# Side-chain requirements of a nanobody against a helical enzyme surface

A surface that mixes charged and nonpolar side chains poses a chemical problem: a binder must cover the hydrocarbon without leaving the charges stripped of water and unpartnered. The site considered here, near the end of the modelled chain of 2-amino-3,7-dideoxy-D-threo-hept-6-ulosonate synthase from *Klebsiella pneumoniae*, is such a surface. All complexes are computed, and all binding outcomes are predictions rather than measurements.

Target sequence: MELGADVIKTRFTGSPEDRLIVEAAGVPVLALGGPKTGIDGYFKFVQHCMQMGAKGVAVGRNITQDPQPAKVVAGLNAIIHENATAEDAYSLYMAK

Starting nanobody: QVQLQESGGGLVQAGGSLRLSCAVSGSIVSKLDMDWYRQAPGKQRELVASLFLSGAKMYADSVKGRFTITRDNAKNTVYLQMNSLKPEDTAVYYCHARERYDGGDPELDEYWGQGTQVTVSS

Structure prediction before any mutation:
């Protein structure tokens, strides 16, 4: 762990033990990881990370490889910044 | 089936306020994700505000702090309170509803109102 860093990026597993990562860090944590299948599963993972105390997620291919990358960003913003559920984000993603 | 009827549009001076209403029939408003969209002449339709089933709300950056979406379950109605209106807010405003995916049909049903004109004069 780098002392004095603005944030720490580390992999979450999706299990309740992820809370220990946040508790041990002592600084804001951005979560890495998540399922490589289905955007609905990814939104559930992101919600889990926020519930464990992460301040957000570090994303790459989940946005760049999705056929609707703007919808992915919209769903993530809803979960991270507006306290929306994974189901809320998925509903927004599926909107035509 | 689900029908949406907007009201409350009109002409208002810049800096003024309007409240749009969207009356819902054919479903219970608390079972729907409710959105407001707007479309100005020559522009693409844009999402303005959402009220999710969870109670979470989301706004376009251009309206944050000025617009508020709310729901009155007893009246089966969604509102958009629009304060500090600017000429750039001039558009047709559409109420929009989305049903949640329930494991059946992969396409979600969506419903649109007819729209209500909001014109903000400088």
């Amino acid at each position: 762990m780098e002392l004095g860093a603005d944030v720490i990026k580390t992999r979450f597993t999706g299990s309740p033990e992820d809370r220990l990562i946040v508790e041990a860090a002592g600084v804001p944590v951005l979560a890495l990881g998540g399922p490589k299948t289905g955007i609905d599963g990814y939104f559930k993972f992101v919600q889990h990370c926020m519930q464990m105390g992460a301040k957000g997620v570090a994303v790459g291919r989940n946005i760049t490889q999705d056929p609707q990358p703007a919808k992915v960003v919209a769903g993530l913003n809803a979960i991270i910044h507006e306290n929306a559920t994974a189901e809320d984000a998925y509903s927004l993603y599926m909107a035509k | 089936q689900v029908q949406l009827q907007e009201s409350g549009g009109g002409l208002v001076q810049a800096g003024g306020s309007l409240r749009l209403s969207c009356a819902v029939s054919g479903s219970i408003v608390s079972k729907l994700d409710m959105d407001w969209y707007r479309q100005a002449p020559g522009k693409q339709r844009e999402l303005v505000a959402s009220l999710f089933l969870s109670g979470a709300k989301m706004y376009a950056d251009s309206v944050k702090g000025r617009f508020t979406i709310t729901r009155d379950n007893a009246k089966n109605t969604v509102y958009l309170q629009m304060n500090s209106l600017k000429p750039e807010d001039t558009a047709v405003y559409y109420c929009h509803a989305r049903e949640r995916y329930d494991g059946g049909d992969p396409e979600l049903d969506e419903y649109w109102g007819q729209g209500t004109q909001v014109t903000v004069s400088s």

Numbering is sequential along each chain and follows no antibody scheme. In the starting complex, the binder's F52, S54 and R100 surround target D88, while binder D33 and R98 hydrogen-bond to target S91. Each mutant derives from the working design, the best so far, and is compared with it.

## 1. Positions 104 and 106

Against the target, G to S at position 104 with P to F at position 106 makes for an essentially unchanged binder in the prediction. Neither CDR3 position holds a steady contact before or after, and the replacements are not kept.

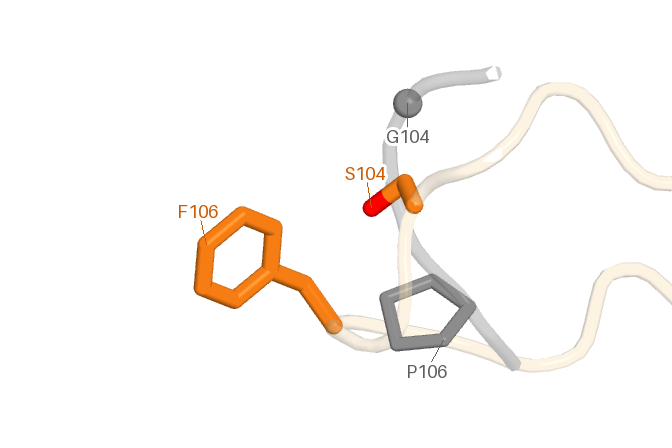
G to S at 104 and P to F at 106, with the old binder overlaid on the new pose (old side chains gray, new orange; target residues, blue in close-ups, are here too distant to draw). Only one of the repeated predictions is pictured each time, with dashes for its possible hydrogen bonds; the discussion ignores those that don't recur across predictions.

## 2. Positions 56 and 98

With A to K at position 56 and R to F at position 98, predicted binding is greatly weakened. Binder A56 rests against target A84, while R98 hydrogen-bonds to the side chain and backbone of target S91 and touches A95. The mutant cannot be placed reliably. Phenylalanine cannot supply those bonds, although the bulkier lysine may also contribute.

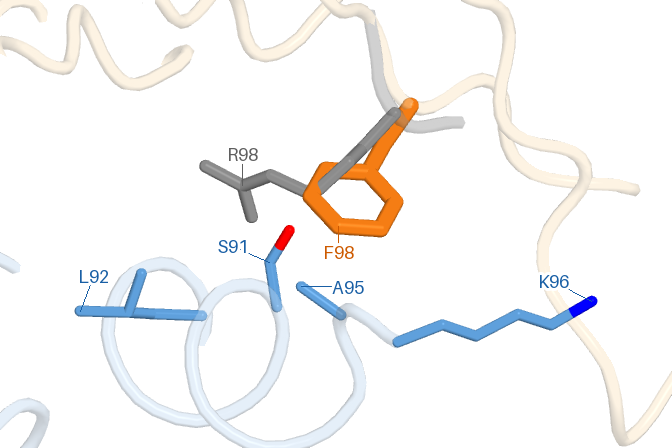
R to F at 98, overlaid on the earlier pose, with target S91, L92, A95 and K96.

## 3. Positions 52 and 108

The mutant with F to D at position 52 and L to N at position 108 is predicted to perform far worse than the working design. F52, in CDR2, lies against target D88 and L92, whereas binder L108 only grazes target M94 and K96. No dependable complex emerges. A carboxylate beside D88 would plausibly be repelled, but the two effects are not separated.

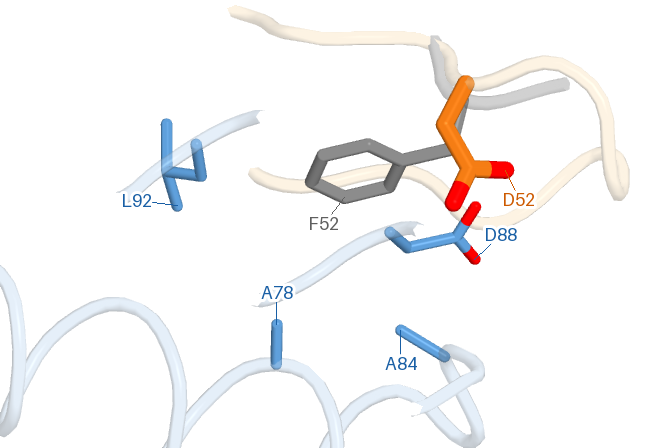
F to D at 52, overlaid on the earlier pose, with target A78, A84, D88 and L92.

## 4. Position 52

The computed effect of F to S at position 52 is a large reduction in binding, and the binder's placement becomes uncertain. Serine adds no charge, so losing the ring that covers target D88 and L92 appears sufficient to disrupt the interface.

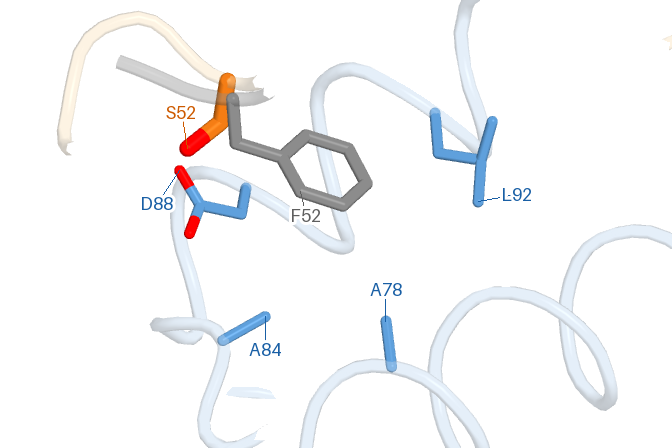
F to S at 52, overlaid on the earlier pose, with target A78, A84, D88 and L92.

## 5. Position 56

According to the prediction, A to L at position 56 makes the binder worse at holding the target. Both side chains touch target A84. Elsewhere, binder R100 loses contact with target S91, binder D33 no longer sits near target D88, and binder L108 gains a backbone hydrogen bond to target K96. The larger residue may nudge the interface, although these mixed changes do not clearly explain the loss.

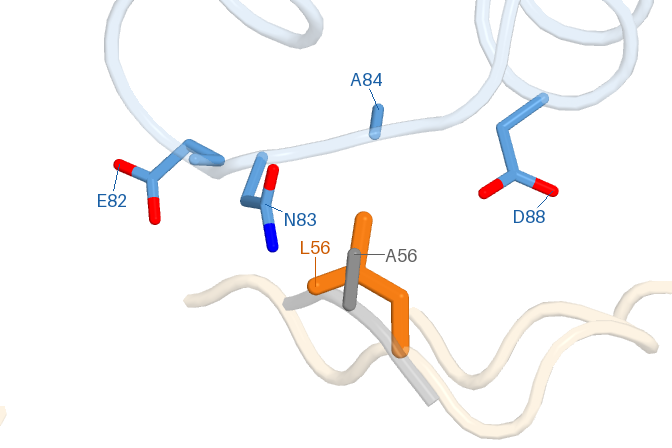
A to L at 56, with target E82, N83, A84 and D88.

## 6. Positions 52 and 98

Together, F to I at position 52 and R to N at position 98 make for a worse predicted binder. Their contacts around target D88, S91 and L92 give way to a different pose, in which I52 brushes target T10 and R11, and N98 lies against and hydrogen-bonds to R11. The smaller pair seems unable to hold the original site.

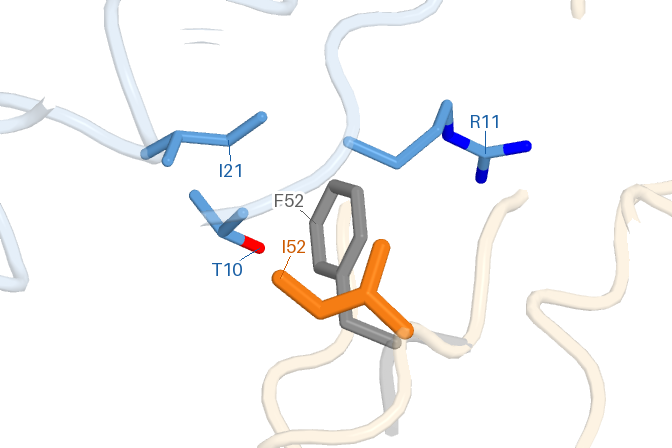
F to I at 52, with the old binder overlaid on the new pose, beside target T10, R11 and I21.

## 7. Positions 33 and 58

For D to Q at position 33 with M to I at position 58, the prediction is much weaker binding. D33, in CDR1, hydrogen-bonds to target S91 despite the nearby negative charge of target D88, and M58, in CDR2, contacts target A78. The mutant has no trustworthy placement. Glutamine's extra length or isoleucine's branching could be responsible.

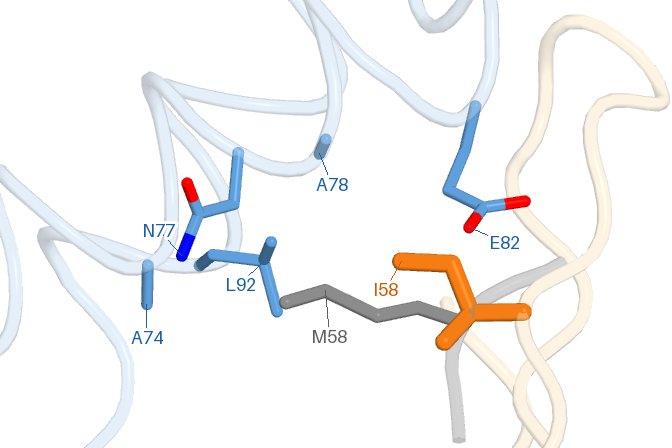
M to I at 58, with target A74, N77, A78, E82 and L92.

## 8. Positions 100 and 110

The mutant carrying R to H at position 100 and E to Y at position 110 is expected to perform far worse than the working design. Binder R100 forms a salt bridge with target D88 and touches E87 and S91. Binder E110 lies along target A95 and K96, bonding to the latter's backbone. No convincing complex results, perhaps because the shorter, mostly neutral histidine cannot sustain the bridge, though tyrosine's part is unresolved.

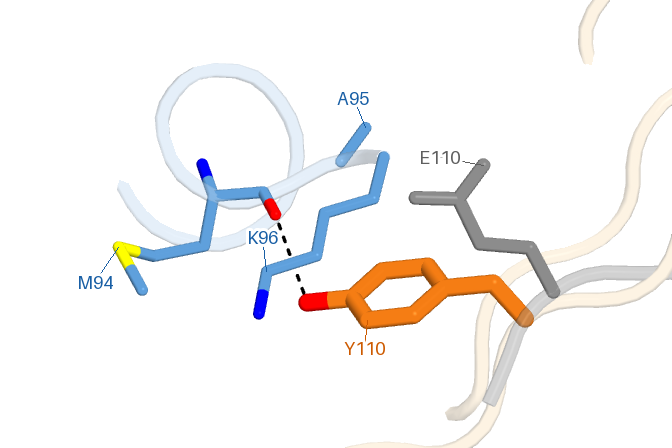
E to Y at 110, with target M94, A95 and K96.

## 9. Position 100

The predicted effect of R to K at position 100 is a large reduction in binding, with no reliable orientation found. Positive charge alone therefore seems insufficient opposite target D88. Arginine's longer reach and flat guanidinium group, which can engage both carboxylate oxygens, probably matter.

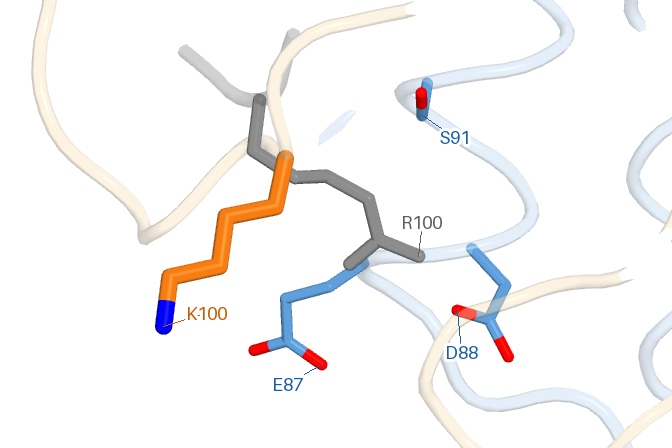
R to K at 100, with target E87, D88 and S91.

## 10. Positions 53 and 108

In the prediction, L to T at position 53 with L to I at position 108 leaves the binder worse at holding the target. Position 53 skims target D88 either way, while I108 settles against target M94 and A95, where leucine only grazes M94 and K96. The contacts do not explain the decline.

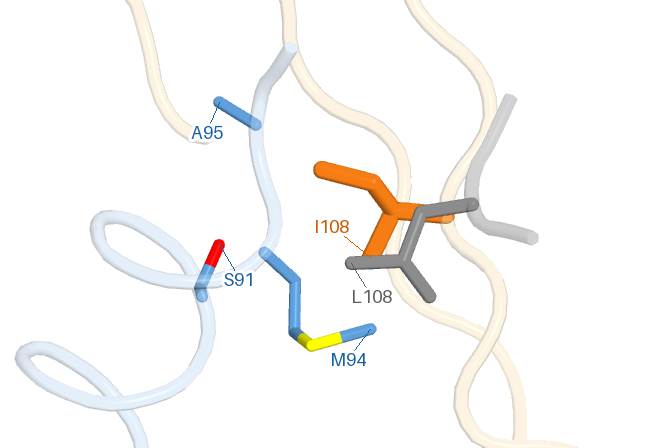
L to I at 108, with target S91, M94 and A95.

## 11. Positions 52 and 100

Against the target, F to N at position 52 with R to T at position 100 makes for a far worse modelled binder, with no well-defined complex. Small polar residues replace both the ring over target L92 and the salt bridge to target D88, consistent with the earlier losses at each position alone.

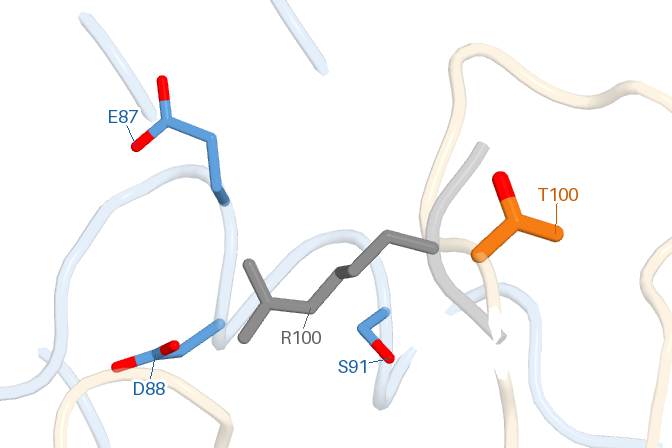
R to T at 100, overlaid on the earlier pose, with target E87, D88 and S91.

## 12. Position 105

With D to P at position 105, predicted binding improves. Neither residue touches the target steadily, but binder P106 now meets target Y90, and binder R98 gains contact with target L92. Proline may restrain CDR3 in a useful shape, and removing a negative charge near an acidic surface may also help. This mutant becomes the working design.

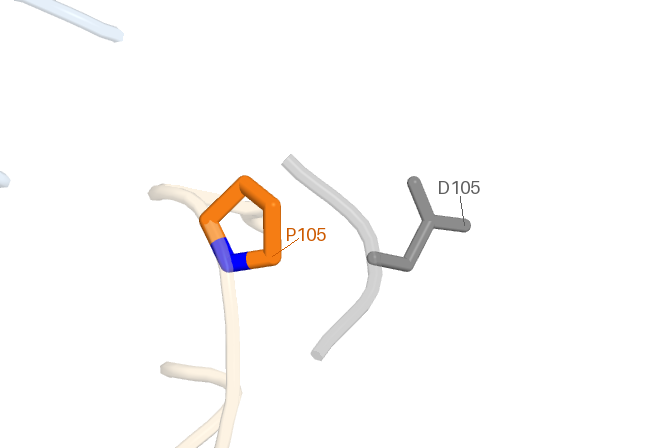
D to P at 105, with the old binder overlaid on the new pose and no target residue near enough to draw.

## 13. Position 54

The mutant with S to F at position 54 is predicted to perform far worse than the working design. Serine hydrogen-bonds to target D88, and with phenylalanine the binder finds no dependable position. The ring lacks a hydroxyl and probably crowds the carboxylate.

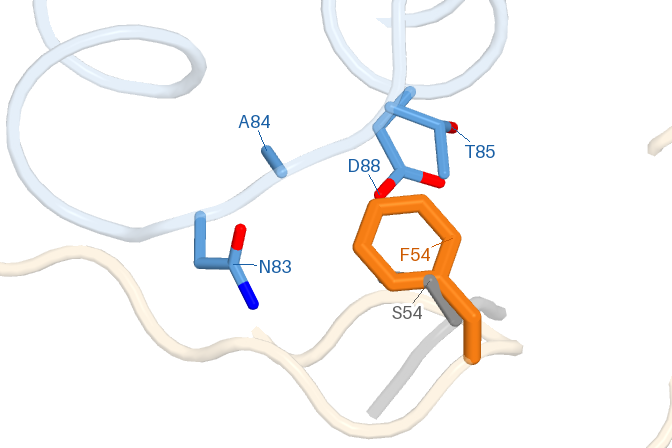
S to F at 54, overlaid on the earlier pose, with target N83, A84, T85 and D88.

## 14. Positions 98 and 100

The computed effect of R to I at position 98 with R to T at position 100 is a reduction in binding. The arginines' bonds to target S91 and D88 disappear and the pose changes, putting I98 against target R11 and T100 against target L32. Those polar bonds may help specify where the nanobody sits.

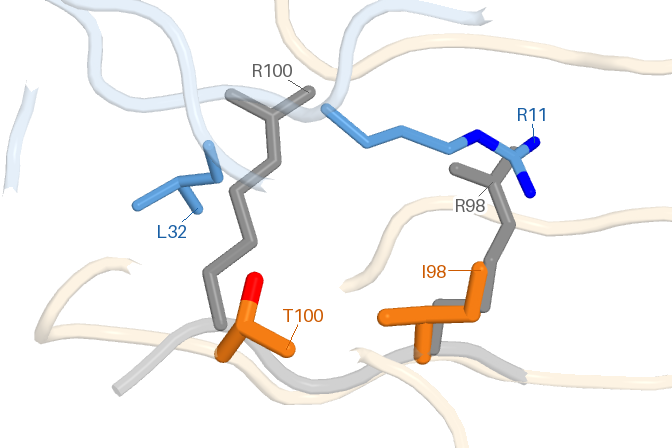
R to I at 98 and R to T at 100, with the old binder overlaid on the new pose, beside target R11 and L32.

## 15. Positions 33 and 52

According to the prediction, D to N at position 33 with F to V at position 52 makes the binder far worse at holding the target. In the working design, F52 spans target A78, A84, D88 and L92, a patch probably too broad for valine. Asparagine removes the like charge near target D88 and might still bond to S91, yet no credible complex forms.

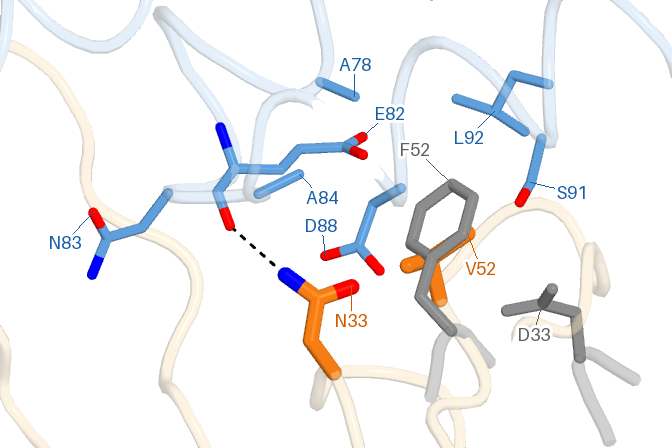
F to V at 52 and D to N at 33, with target residues including A78, A84, D88, S91 and L92.

## 16. Positions 52 and 106

Combining F to N at position 52 with P to A at position 106 makes for a far worse predicted binder, whose placement is unresolved. Losing the ring over target A78, A84, D88 and L92 could suffice, as mutant 4 suggests, but proline's contact with target Y90 may also matter.

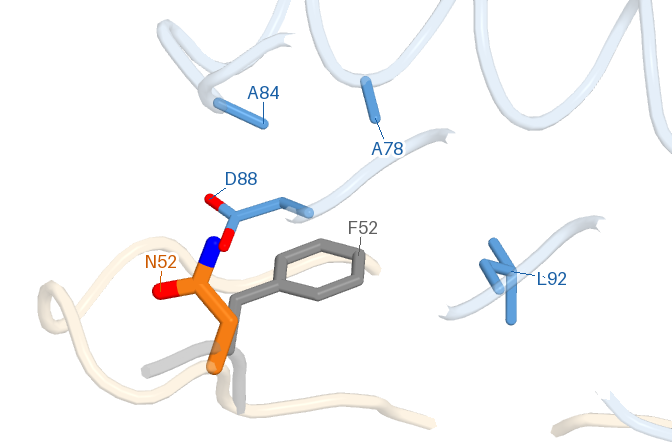
F to N at 52, overlaid on the earlier pose, with target A78, A84, D88 and L92.

## 17. Positions 106 and 109

With P to Y at position 106 and D to Y at position 109, predicted binding is about unchanged. Y106 retains contact with target Y90 and also touches and hydrogen-bonds to target D40, while binder P105 reaches target E87 and Y90. Position 109 has no steady contact either way. The added contacts bring no evident advantage, and the mutant is not kept.

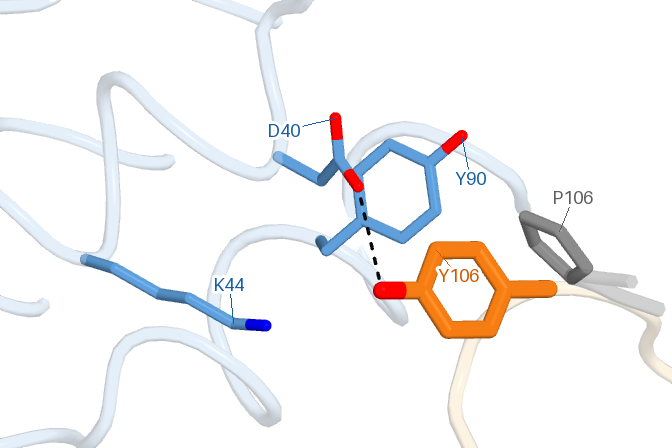
P to Y at 106, with target D40, K44 and Y90.

## 18. Positions 106 and 110

The mutant with P to F at position 106 and E to F at position 110 is predicted to perform better than the working design. F106 extends proline's contact with target Y90 to E87 and S91. F110 gives up glutamate's hydrogen bond to the backbone of target K96 but lies across M94, A95 and K96.

Binder H96 now bonds to that backbone, and binder P105 and L108 meet target Y90 and S91, respectively. Binder K64 loses a salt bridge with target E82, and binder R100 its contact with target S91. Broader nonpolar coverage plausibly outweighs these losses, though neither replacement can be credited alone. Both are kept.

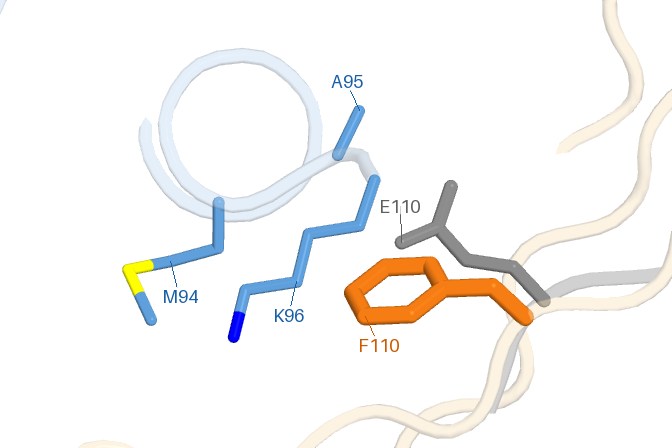
E to F at 110, with target M94, A95 and K96.

## The final design and the preferences of the site

The best design overall is mutant 18, which carries D to P at position 105, P to F at position 106 and E to F at position 110. It is predicted to bind far better than the starting nanobody, with moderate confidence in the modelled interface.

Final sequence: QVQLQESGGGLVQAGGSLRLSCAVSGSIVSKLDMDWYRQAPGKQRELVASLFLSGAKMYADSVKGRFTITRDNAKNTVYLQMNSLKPEDTAVYYCHARERYDGGPFELDFYWGQGTQVTVSS

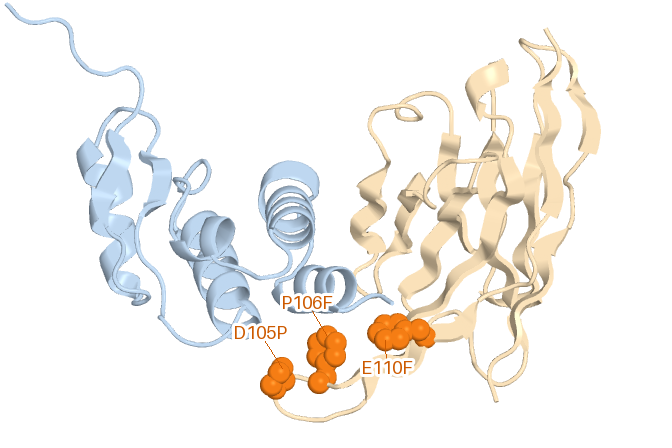
The final complex, with the target pale blue, the binder pale orange and side chains that differ from the start as orange spheres.

The predictions favor a core organized around target D88, S91 and L92. On the binder, this means phenylalanine at 52 to cover the nonpolar patch, a small hydrogen-bonding residue at 54, a small residue at 56 and arginine at 100 for the salt bridge. They also support retaining D33, M58 and R98, although these are changed only alongside other positions.

In CDR3, the predictions favor proline at 105 together with phenylalanines at 106 and 110, covering the target from E87 to K96. Context appears to matter, since F106 brings no gain in mutant 1, where its neighbours differ. The choices to avoid are smaller or polar residues at 52, bulk at 54 or 56, and substitutes for arginine at 100, even lysine.